The surface this antibody covers is built from a loop near the target's N terminus and a pair of short strands joined by a turn, with a helix alongside. It mixes small hydrophobic patches with charged side chains and exposed backbone. The target is a Peptidase S74 domain-containing protein from Aeromonas, possibly just one domain of it, and the binder is an antibody Fv.

Target sequence: MKTLPKDIKMANFFALPLARSMDGAIGDVVDRNGVSVFYVQDSKNFLGKTGAEKVELRNQYAEAAAIAVNAYDDMSARIEQLTAEIAELKAKLAEKQ

Starting Fv: VH: QVQLVQSGAEVKKPGSSVKVSCKASGGSINDFVLSWVRQAPGQGLEWMGWIDPVRGTTNYAQKFQGRVIITADESSNTAYMELNSLKSEDTAVYYCAKLKLIVDNNRYATYTRVFDIWGQGTMVTVSS VL: DIVLTQTPLSLPVSLGDQASISCRSSQSLLHSNGNNYLHWYLQKPGQSPKLLIYKASNRFSGVPDRFSGSGSGTDFTLKISRVEAEDLGVYFCSQDIPGGPITFGAGTKLELK

Modelled complex:
């Protein structure tokens, strides 16, 4: 498993939290001030889908992206915390030998 | 920490146009969606429309579609609302207001739209 | 358009009174996502509106806990447990159902007897 990149915090790049736009912009992701920050484009992975199906997929991807970005800093901090706990426990185990 | 300061009161004749300015300080006009809301004397509030200044996209209330133009100028850090073909019923205080999204903790893709920072208002009087 | 009807239009009070303001919507404001898209603003004399309550019952940052909101669907209530002088002014309900225009009630003036 690759370690997380150090010094990457989503809060440095975005006015968090992000959300999928509910205001008619298809696949659009907005910040806490309503400004569009990126959007999900139409994709060749949608080949054979209706226009309505493509709209739904783009909005689902936008929602998924917003969720991932919003969670990153907390998850990264939790991984760092758990890594430190593992190192401490390993050191205690080595003391008993 | 964002503040919105609007241009001064105006008196206009029917059939003319008005352009109200809203200057941001303590932050960039490009950092938030800006809305315009008006209030006729002794009346309630009426939403007119908003602009996403980064994309330059606008959304206008149907009542004002075709008469209102909302713009933003990054270089002056100022937004504008122009209302054309003025009538006496357009007499009102005009407010600019900053949009804030309040995102649901359990559903990151759901939110409500509220106005957290307002300009001081600009009285526009339309009379013969 | 969604019409919001506030009652009463004027509410005379004495300081320290409990106050209750009603907002009724022409359509349900309870969205399929579980949220009620109803908010409350206060406009003090000579000032611009300020947000008090969002999503029917949530106090905005810095709003005293004597303000409370309740209701769902079409009927909503704002309560002030003990009115203070700084609470005087006009209270507006507002709705922002996704995809539609934002609308406001006509207001309820809270004033001294």
């Amino acid at each position: 498993m690759k370690t997380l990149p150090k010094d990457i915090k989503m809060a440095n790049f975005f006015a968090l939290p992000l959300a999928r736009s509910m205001d008619g912009a298809i696949g659009d992701v907005v910040d806490r001030n309503g400004v569009s920050v990126f959007y999900v484009q139409d994709s060749k992975n949608f080949l054979g889908k209706t226009g309505a199906e493509k709209v739904e997929l783009r909005n689902q991807y936008a929602e998924a992206a917003a969720i991932a970005v919003n969670a990153y800093d907390d998850m990264s901090a939790r991984i760092e915390q758990l890594t430190a706990e593992i190192a401490e426990l390993k050191a205690k185990l080595a003391e008993k030998q | 920490q964002v503040q919105l300061v609007q241009s001064g009161a105006e008196v206009k004749k029917p059939g003319s146009s008005v352009k109200v300015s809203c200057k941001a300080s303590g932050g960039s006009i490009n950092d938030f969606v800006l809305s315009w809301v008006r209030q006729a004397p002794g009346q309630g509030l009426e939403w007119m429309g908003w602009i996403d200044p980064v994309r330059g996209t606008t959304n206008y209330a149907q009542k004002f579609q075709g008469r209102v133009i909302i713009t933003a100028d990054e270089s002056s850090n100022t937004a504008y609302m122009e209302l054309n073909s003025l009538k006496s019923e357009d007499t009102a205080v005009y407010y600019c207001a900053k949009l804030k999204l309040i995102v649901d903790n359990n559903r990151y893709a759901t939110y409500t739209r509220v106005f957290d920072i307002w300009g001081q208002g600009t009285m526009v009087t339309v009379s013969s | 358009d969604i019409v919001l009807t506030q009652t009463p239009l004027s509410l005379p009070v004495s300081l320290g009174d409990q106050a209750s303001i009603s907002c009724r919507s022409s359509q349900s404001l309870l969205h399929s996502n579980g949220n009620n898209y109803l908010h409350w603003y206060l406009q003090k004399p000579g000032q611009s509106p300020k947000l008090l309550i969002y999503k029917a019952s949530n106090r905005f940052s810095g709003v005293p806990d004597r303000f409370s909101g309740s209701g769902s669907g079409t009927d909503f209530t704002l309560k002030i447990s003990r009115v203070e002088a700084e609470d005087l002014g006009v209270y507006f309900c507002s709705q922002d159902i996704p995809g539609g225009p934002i609308t406001f009630g006509a207001g309820t003036k809270l004033e001294l007897k």

All structures and outcomes here are computed, with each mutation's effect inferred from a prediction of the complex and none measured. Heavy- and light-chain residues carry the prefixes H: and L:, target residues carry none, and numbering is sequential along each chain. Each mutant is made from, and compared with, the best design so far, called the reference.

In the starting Fv, CDR-H1 meets the turn at N33 and G34, while CDR-H2 lies against V35 and S36. The long CDR-H3 reaches from R32 across the loop running from P17 to D23, and CDR-L3 touches M22.

The first mutant, H:R113->K, is a better predicted binder and becomes the reference. Lysine keeps the salt bridge that arginine makes with D23, and the backbone of L:G99 gains a hydrogen bond to the same aspartate. The smaller charged group may leave room for both chains to engage it.

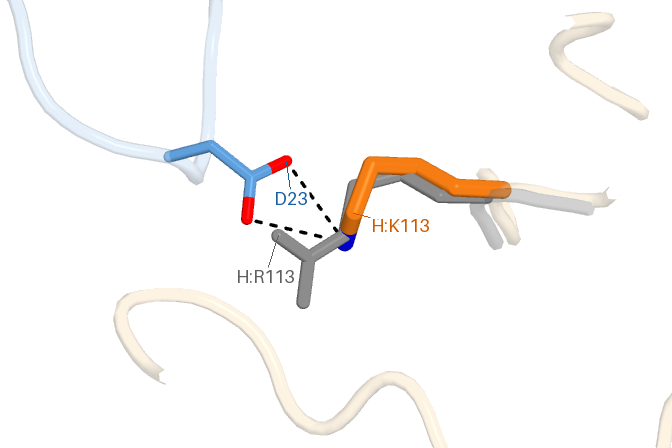
H:R113->K beside D23, with the old side chain gray, the new one orange and target residues blue. Only one of the repeated predictions is pictured each time, with dashes for its possible hydrogen bonds; the discussion ignores those that don't recur across predictions.

H:Y111->D ranks far lower. This CDR-H3 tyrosine lies across A19, S21 and M22 and hydrogen-bonds to D23 and the M22 backbone. With aspartate, the complex cannot be modelled reliably. Losing the ring and bringing a negative charge near D23 could both contribute.

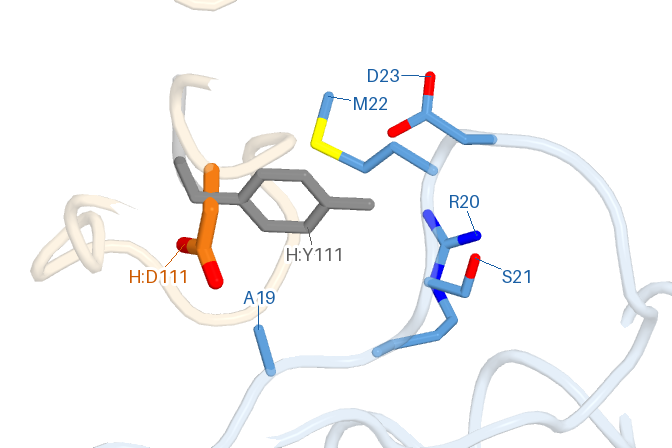
H:Y111->D overlaid on the reference pose, with A19, S21, M22 and D23.

The triple mutant H:V103->I + H:N106->K + H:A109->P is expected to be a stronger binder, and all three CDR-H3 mutations are carried forward. Isoleucine extends the valine's contact with P17 to A19, and proline adds I67 on the helix to the alanine's contact with A19. Neither residue at H:106 engages the target steadily. Fuller hydrophobic contact and a stiffer loop are plausible causes, but no one mutation can be credited.

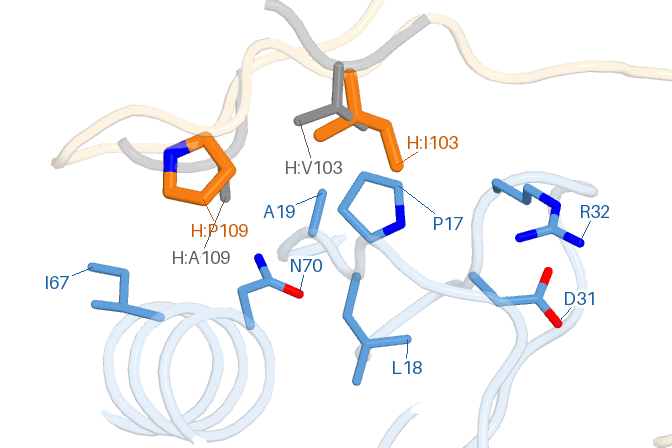
H:A109->P and H:V103->I near P17, A19 and I67.

H:D52->S + H:T110->W + L:G99->N is a poorer predicted binder. Several contacts appear: tryptophan rests on M22, which threonine only grazes, asparagine adds hydrogen bonds to the M22 and G24 backbones, and H:K106 reaches N70 and D74. However, serine loses the aspartate's hydrogen bond to the S36 backbone. Although H:P53 now touches V35, H:V33 leaves it and H:R55 no longer lies against S36. The disturbance along this strand may outweigh the gains.

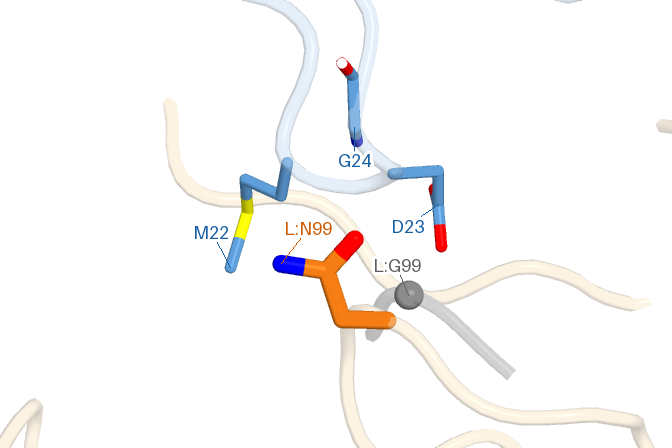
L:G99->N with M22, D23 and G24.

With H:Y111->I, the design ranks far lower and has no dependable placement on the target. Isoleucine is hydrophobic and uncharged, but it lacks the flat ring and the hydroxyl that tyrosine offers the stretch from A19 to D23. Charge repulsion therefore seems unlikely to be the whole explanation for the aspartate result.

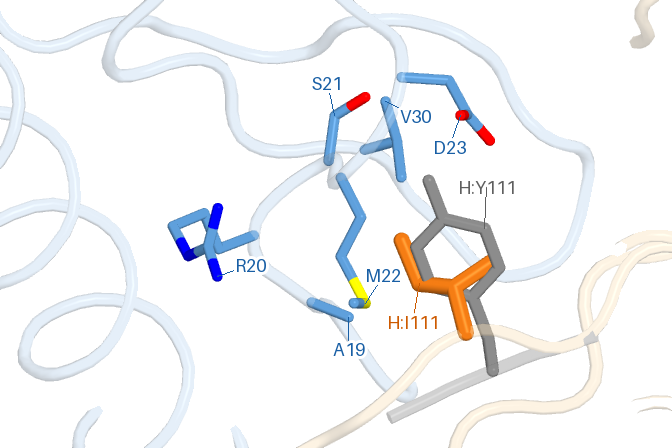
H:Y111->I beside the loop from A19 to D23, and V30.

H:L101->W + H:P109->I + L:Y37->I is expected to be a much weaker binder. In the reference, H:L101 sits against V30, R32 and G34 and pairs its backbone with that of R32, H:P109 spans A19 and I67, and L:Y37 brushes M22. The mutant's pose is too uncertain to read. Tryptophan may crowd the turn, though either accompanying mutation could be responsible.

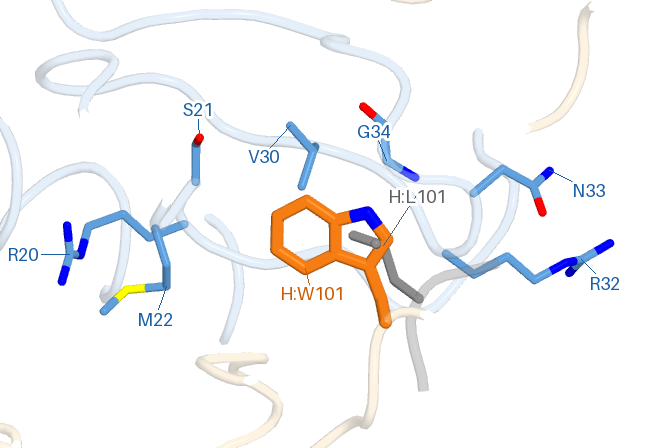
H:L101->W near V30, R32 and G34.

Taken alone, L:G99->N ranks about level with the reference and is not retained. Asparagine keeps the backbone hydrogen bond to D23, leans on that residue and bonds to the G24 backbone, while H:Y111 picks up V30. These extra contacts bring no evident benefit. The result also suggests that the earlier triple mutant containing it suffered from one or both of its heavy-chain mutations.

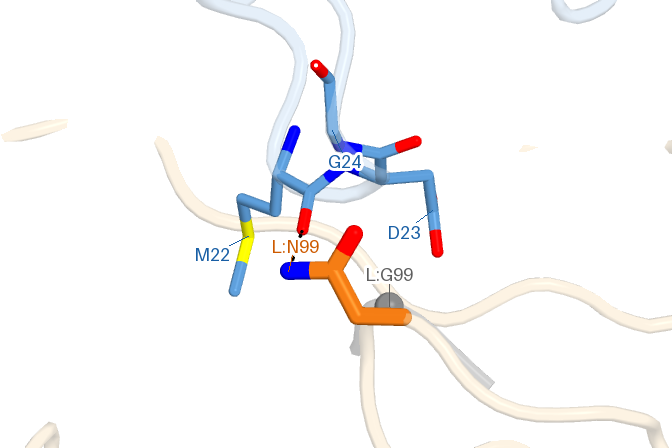
L:G99->N alongside M22, D23 and G24.

Next door in CDR-L3, L:P98->V gives a far poorer predicted binder. Valine touches M22 just as proline does, but the hydrogen bond from L:G99 to D23 disappears. Proline restricts the backbone, so its value may lie in shaping the loop for its neighbor.

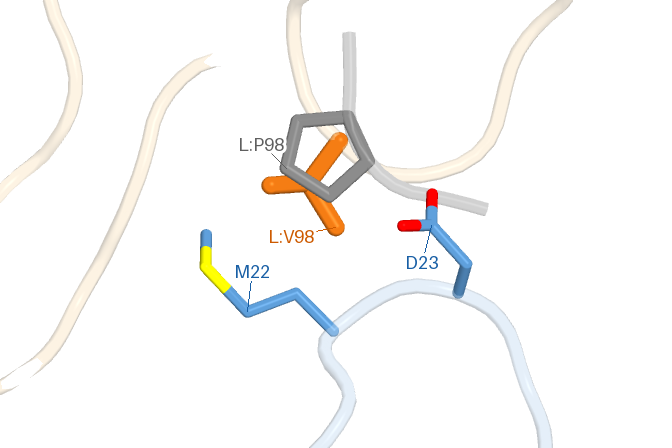
L:P98->V with M22 and D23.

H:D52->L + H:P109->T + L:G100->K ranks far lower. Leucine contacts V35 but cannot replace the aspartate's hydrogen bond to S36. H:V33 and H:V54 both lose V35, and H:R55 again stops resting on S36. Threonine keeps A19 but gives up I67, and L:100 has no steady contact before or after. Two parts of the interface appear to loosen together, so the loss cannot be assigned to one.

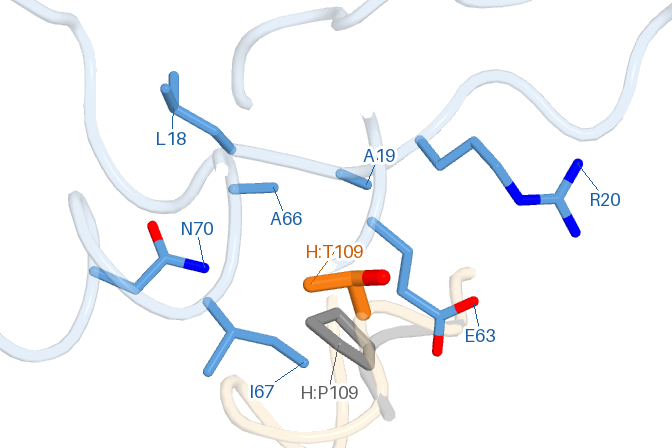
H:P109->T near A19, E63 and I67.

The combination H:F32->I + H:Y111->D + L:Y37->W is also expected to bind far more weakly, and no trustworthy complex emerges. It removes the phenylalanine lying against N33 and enlarges a residue at the edge of M22. Since H:Y111->D is very damaging alone, this mutant says little about the other two positions.

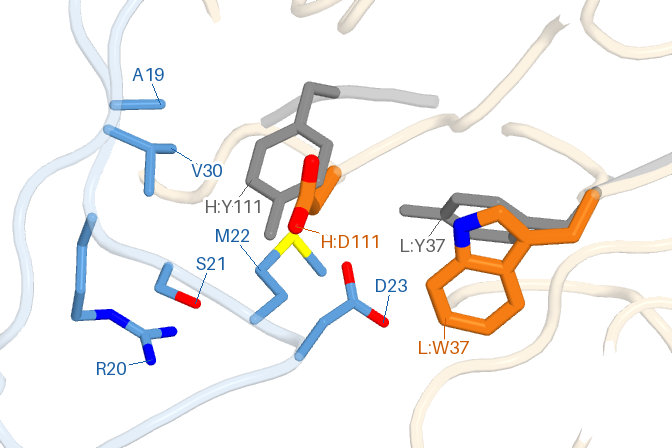
H:Y111->D and L:Y37->W overlaid on the reference pose, near A19, S21, M22 and D23.

In CDR-H1, H:V33->L is a poorer predicted binder. Leucine preserves the backbone hydrogen bond with N33 and the contact with G34, but loses V35, and H:D52 loses its bond to S36. The longer side chain, branched farther from the backbone, seems to fit less well and to unsettle CDR-H2.

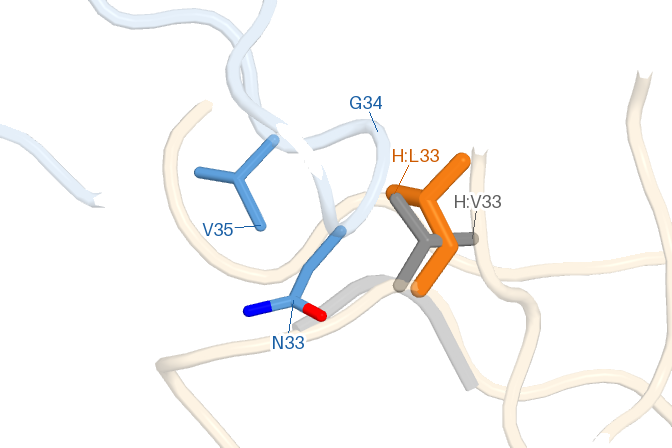
H:V33->L against N33, G34 and V35.

H:V33->G likewise ranks lower. The backbone bond with N33 survives, but without a side chain the contacts with G34 and V35 are gone. With both a larger and a smaller residue falling short, the site appears to suit valine's compact shape.

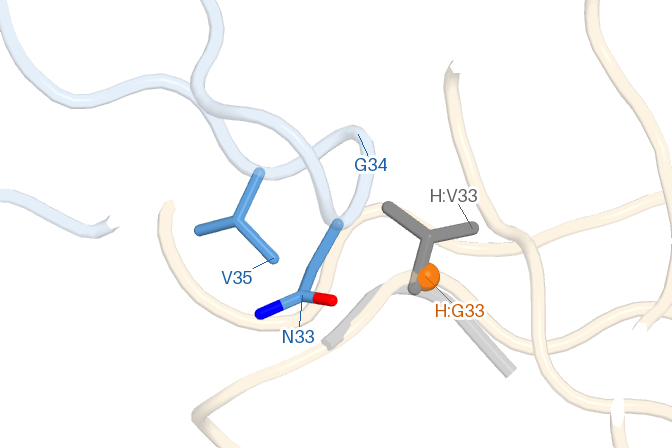
H:V33->G against N33, G34 and V35.

A weaker binder is expected from H:L99->F. This CDR-H3 leucine only skims N33 and G34, and phenylalanine skims N33 alone. Such a small change in contacts does not explain the loss.

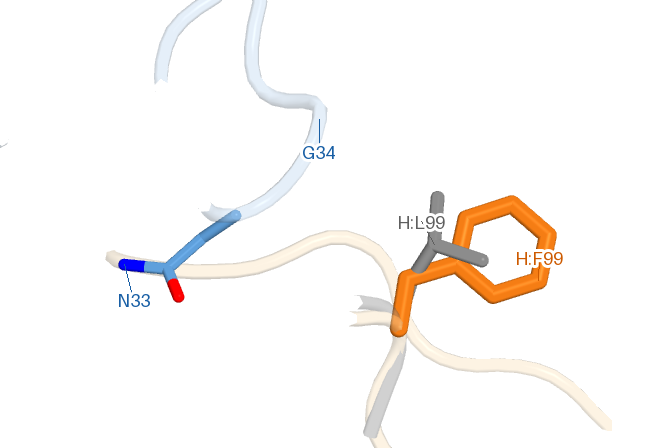
H:L99->F near N33 and G34.

H:D52->G + H:L101->M + H:T110->Y ranks far lower, and its position on the target is unresolved. Glycine removes the side chain that bonds to S36, methionine puts a more flexible chain against V30, R32 and G34, and tyrosine adds bulk beside M22. Every mutant that replaces H:D52 ranks below its reference, but each carries other mutations, so the case for aspartate is circumstantial.

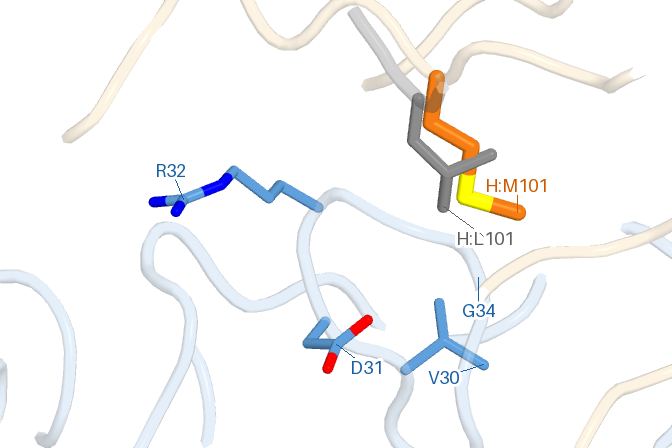
H:L101->M near V30, R32 and G34.

The single mutation H:P109->L yields a much poorer predicted binder, with no reliable pose. Proline fits against A19 and I67, and the smaller alanine is accommodated in earlier designs. Leucine may be too large for this space, and it also gives up proline's constraint on the loop.

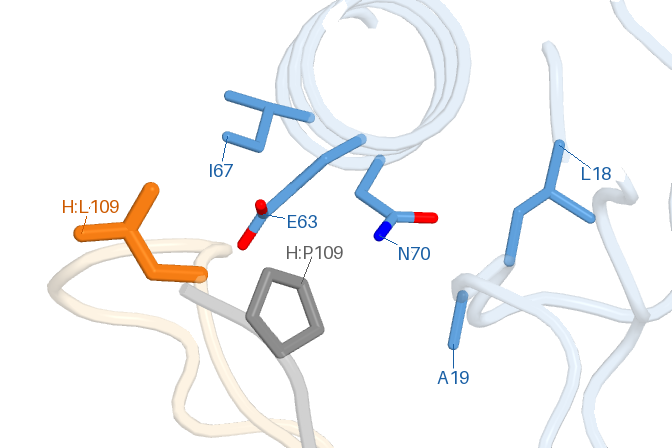
H:P109->L near A19, E63 and I67.

H:K100->Y is expected to be a stronger binder and becomes the new reference. Lysine makes only glancing contact with R32, whereas tyrosine settles against it. An aromatic ring is a good partner for arginine, and the exchange removes a like charge from its vicinity. Farther along CDR-H3, H:K106 now contacts N70, hydrogen-bonds to it through the backbone and forms a salt bridge with D74, so some of the gain may come from a repositioned loop.

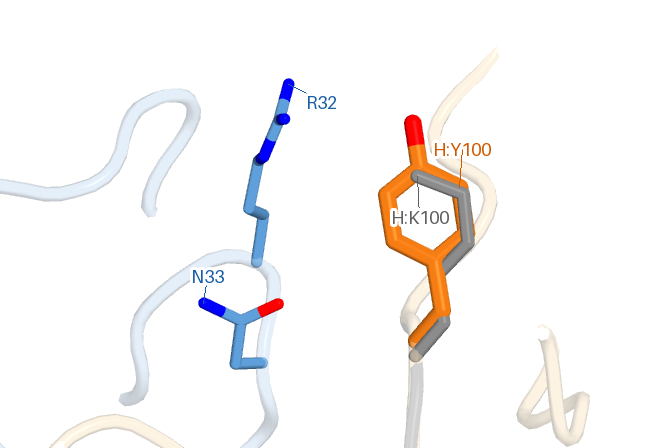
H:K100->Y with R32 and N33.

H:L99->Q + H:Y111->Q + L:N33->M ranks far lower and cannot be placed with any certainty. H:L99 and L:N33 make only marginal contacts in the reference, at the turn and at M22 respectively. The likeliest cause is the loss of H:Y111, since glutamine can form hydrogen bonds but lacks the ring's broad surface, although the other mutations may contribute.

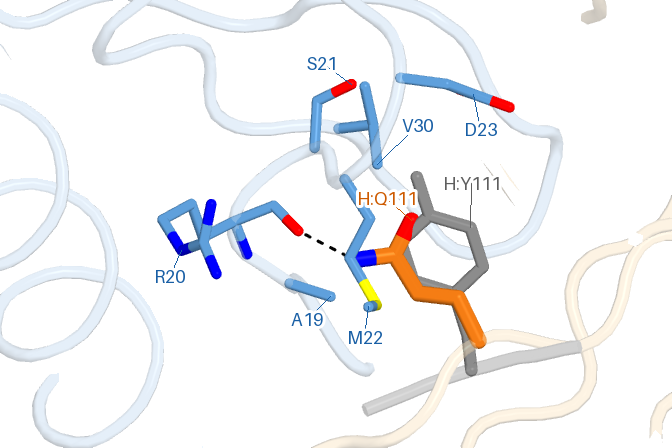
H:Y111->Q beside the loop from A19 to D23, and V30.

H:R107->F leaves the ranking essentially unchanged and is not adopted. Arginine lightly touches I67, while phenylalanine lies against A71 further along the helix. Neither the charge nor the new hydrophobic contact seems to matter much here.

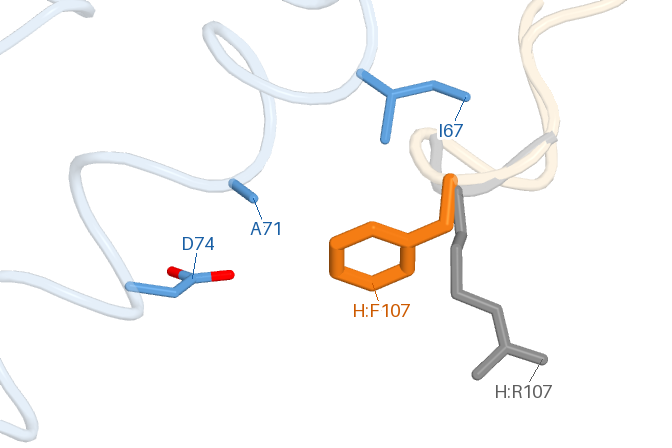
H:R107->F near I67, A71 and D74.

The best design overall is the starting Fv with H:K100->Y + H:V103->I + H:N106->K + H:A109->P + H:R113->K, all in CDR-H3. It is a far better predicted binder than the start, though its modelled interface is only moderately confident.

Final Fv: VH: QVQLVQSGAEVKKPGSSVKVSCKASGGSINDFVLSWVRQAPGQGLEWMGWIDPVRGTTNYAQKFQGRVIITADESSNTAYMELNSLKSEDTAVYYCAKLYLIIDNKRYPTYTKVFDIWGQGTMVTVSS VL: DIVLTQTPLSLPVSLGDQASISCRSSQSLLHSNGNNYLHWYLQKPGQSPKLLIYKASNRFSGVPDRFSGSGSGTDFTLKISRVEAEDLGVYFCSQDIPGGPITFGAGTKLELK

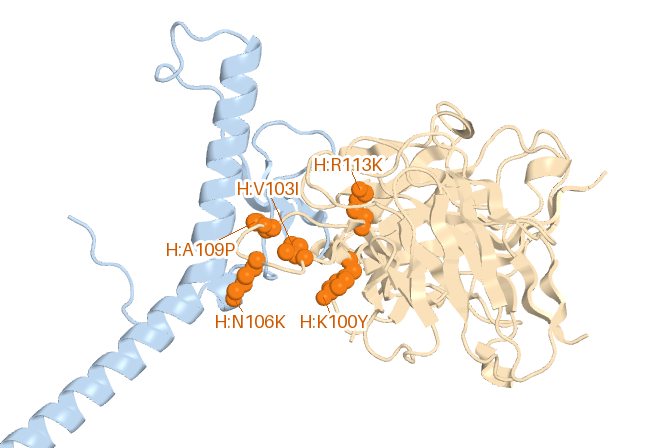
The final complex, with the target pale blue, the binder pale orange and the side chains that differ from the start as orange spheres.

Along the target's loop, the predictions favor tyrosine at H:111, covering A19, S21 and M22 while making hydrogen bonds. They prefer lysine to arginine at H:113 opposite D23, and proline to valine at L:98 beside M22. At the turn and strands, they favor an aromatic ring at H:100 against R32 and a compact valine at H:33 against G34 and V35. With less direct evidence, they support keeping leucine at H:101 and the hydrogen-bonding aspartate at H:52. H:I103 on P17, H:P109 between A19 and I67, and H:K106 toward N70 and D74 are favored as a group.

The predictions argue against replacing H:Y111, adding bulk at H:99 or H:109, and resizing H:V33. Extra contacts at L:99 or H:107 bring no predicted gain. The designs that rank higher fit CDR-H3 more closely to the target while preserving the backbone hydrogen bonds at R32 and N33.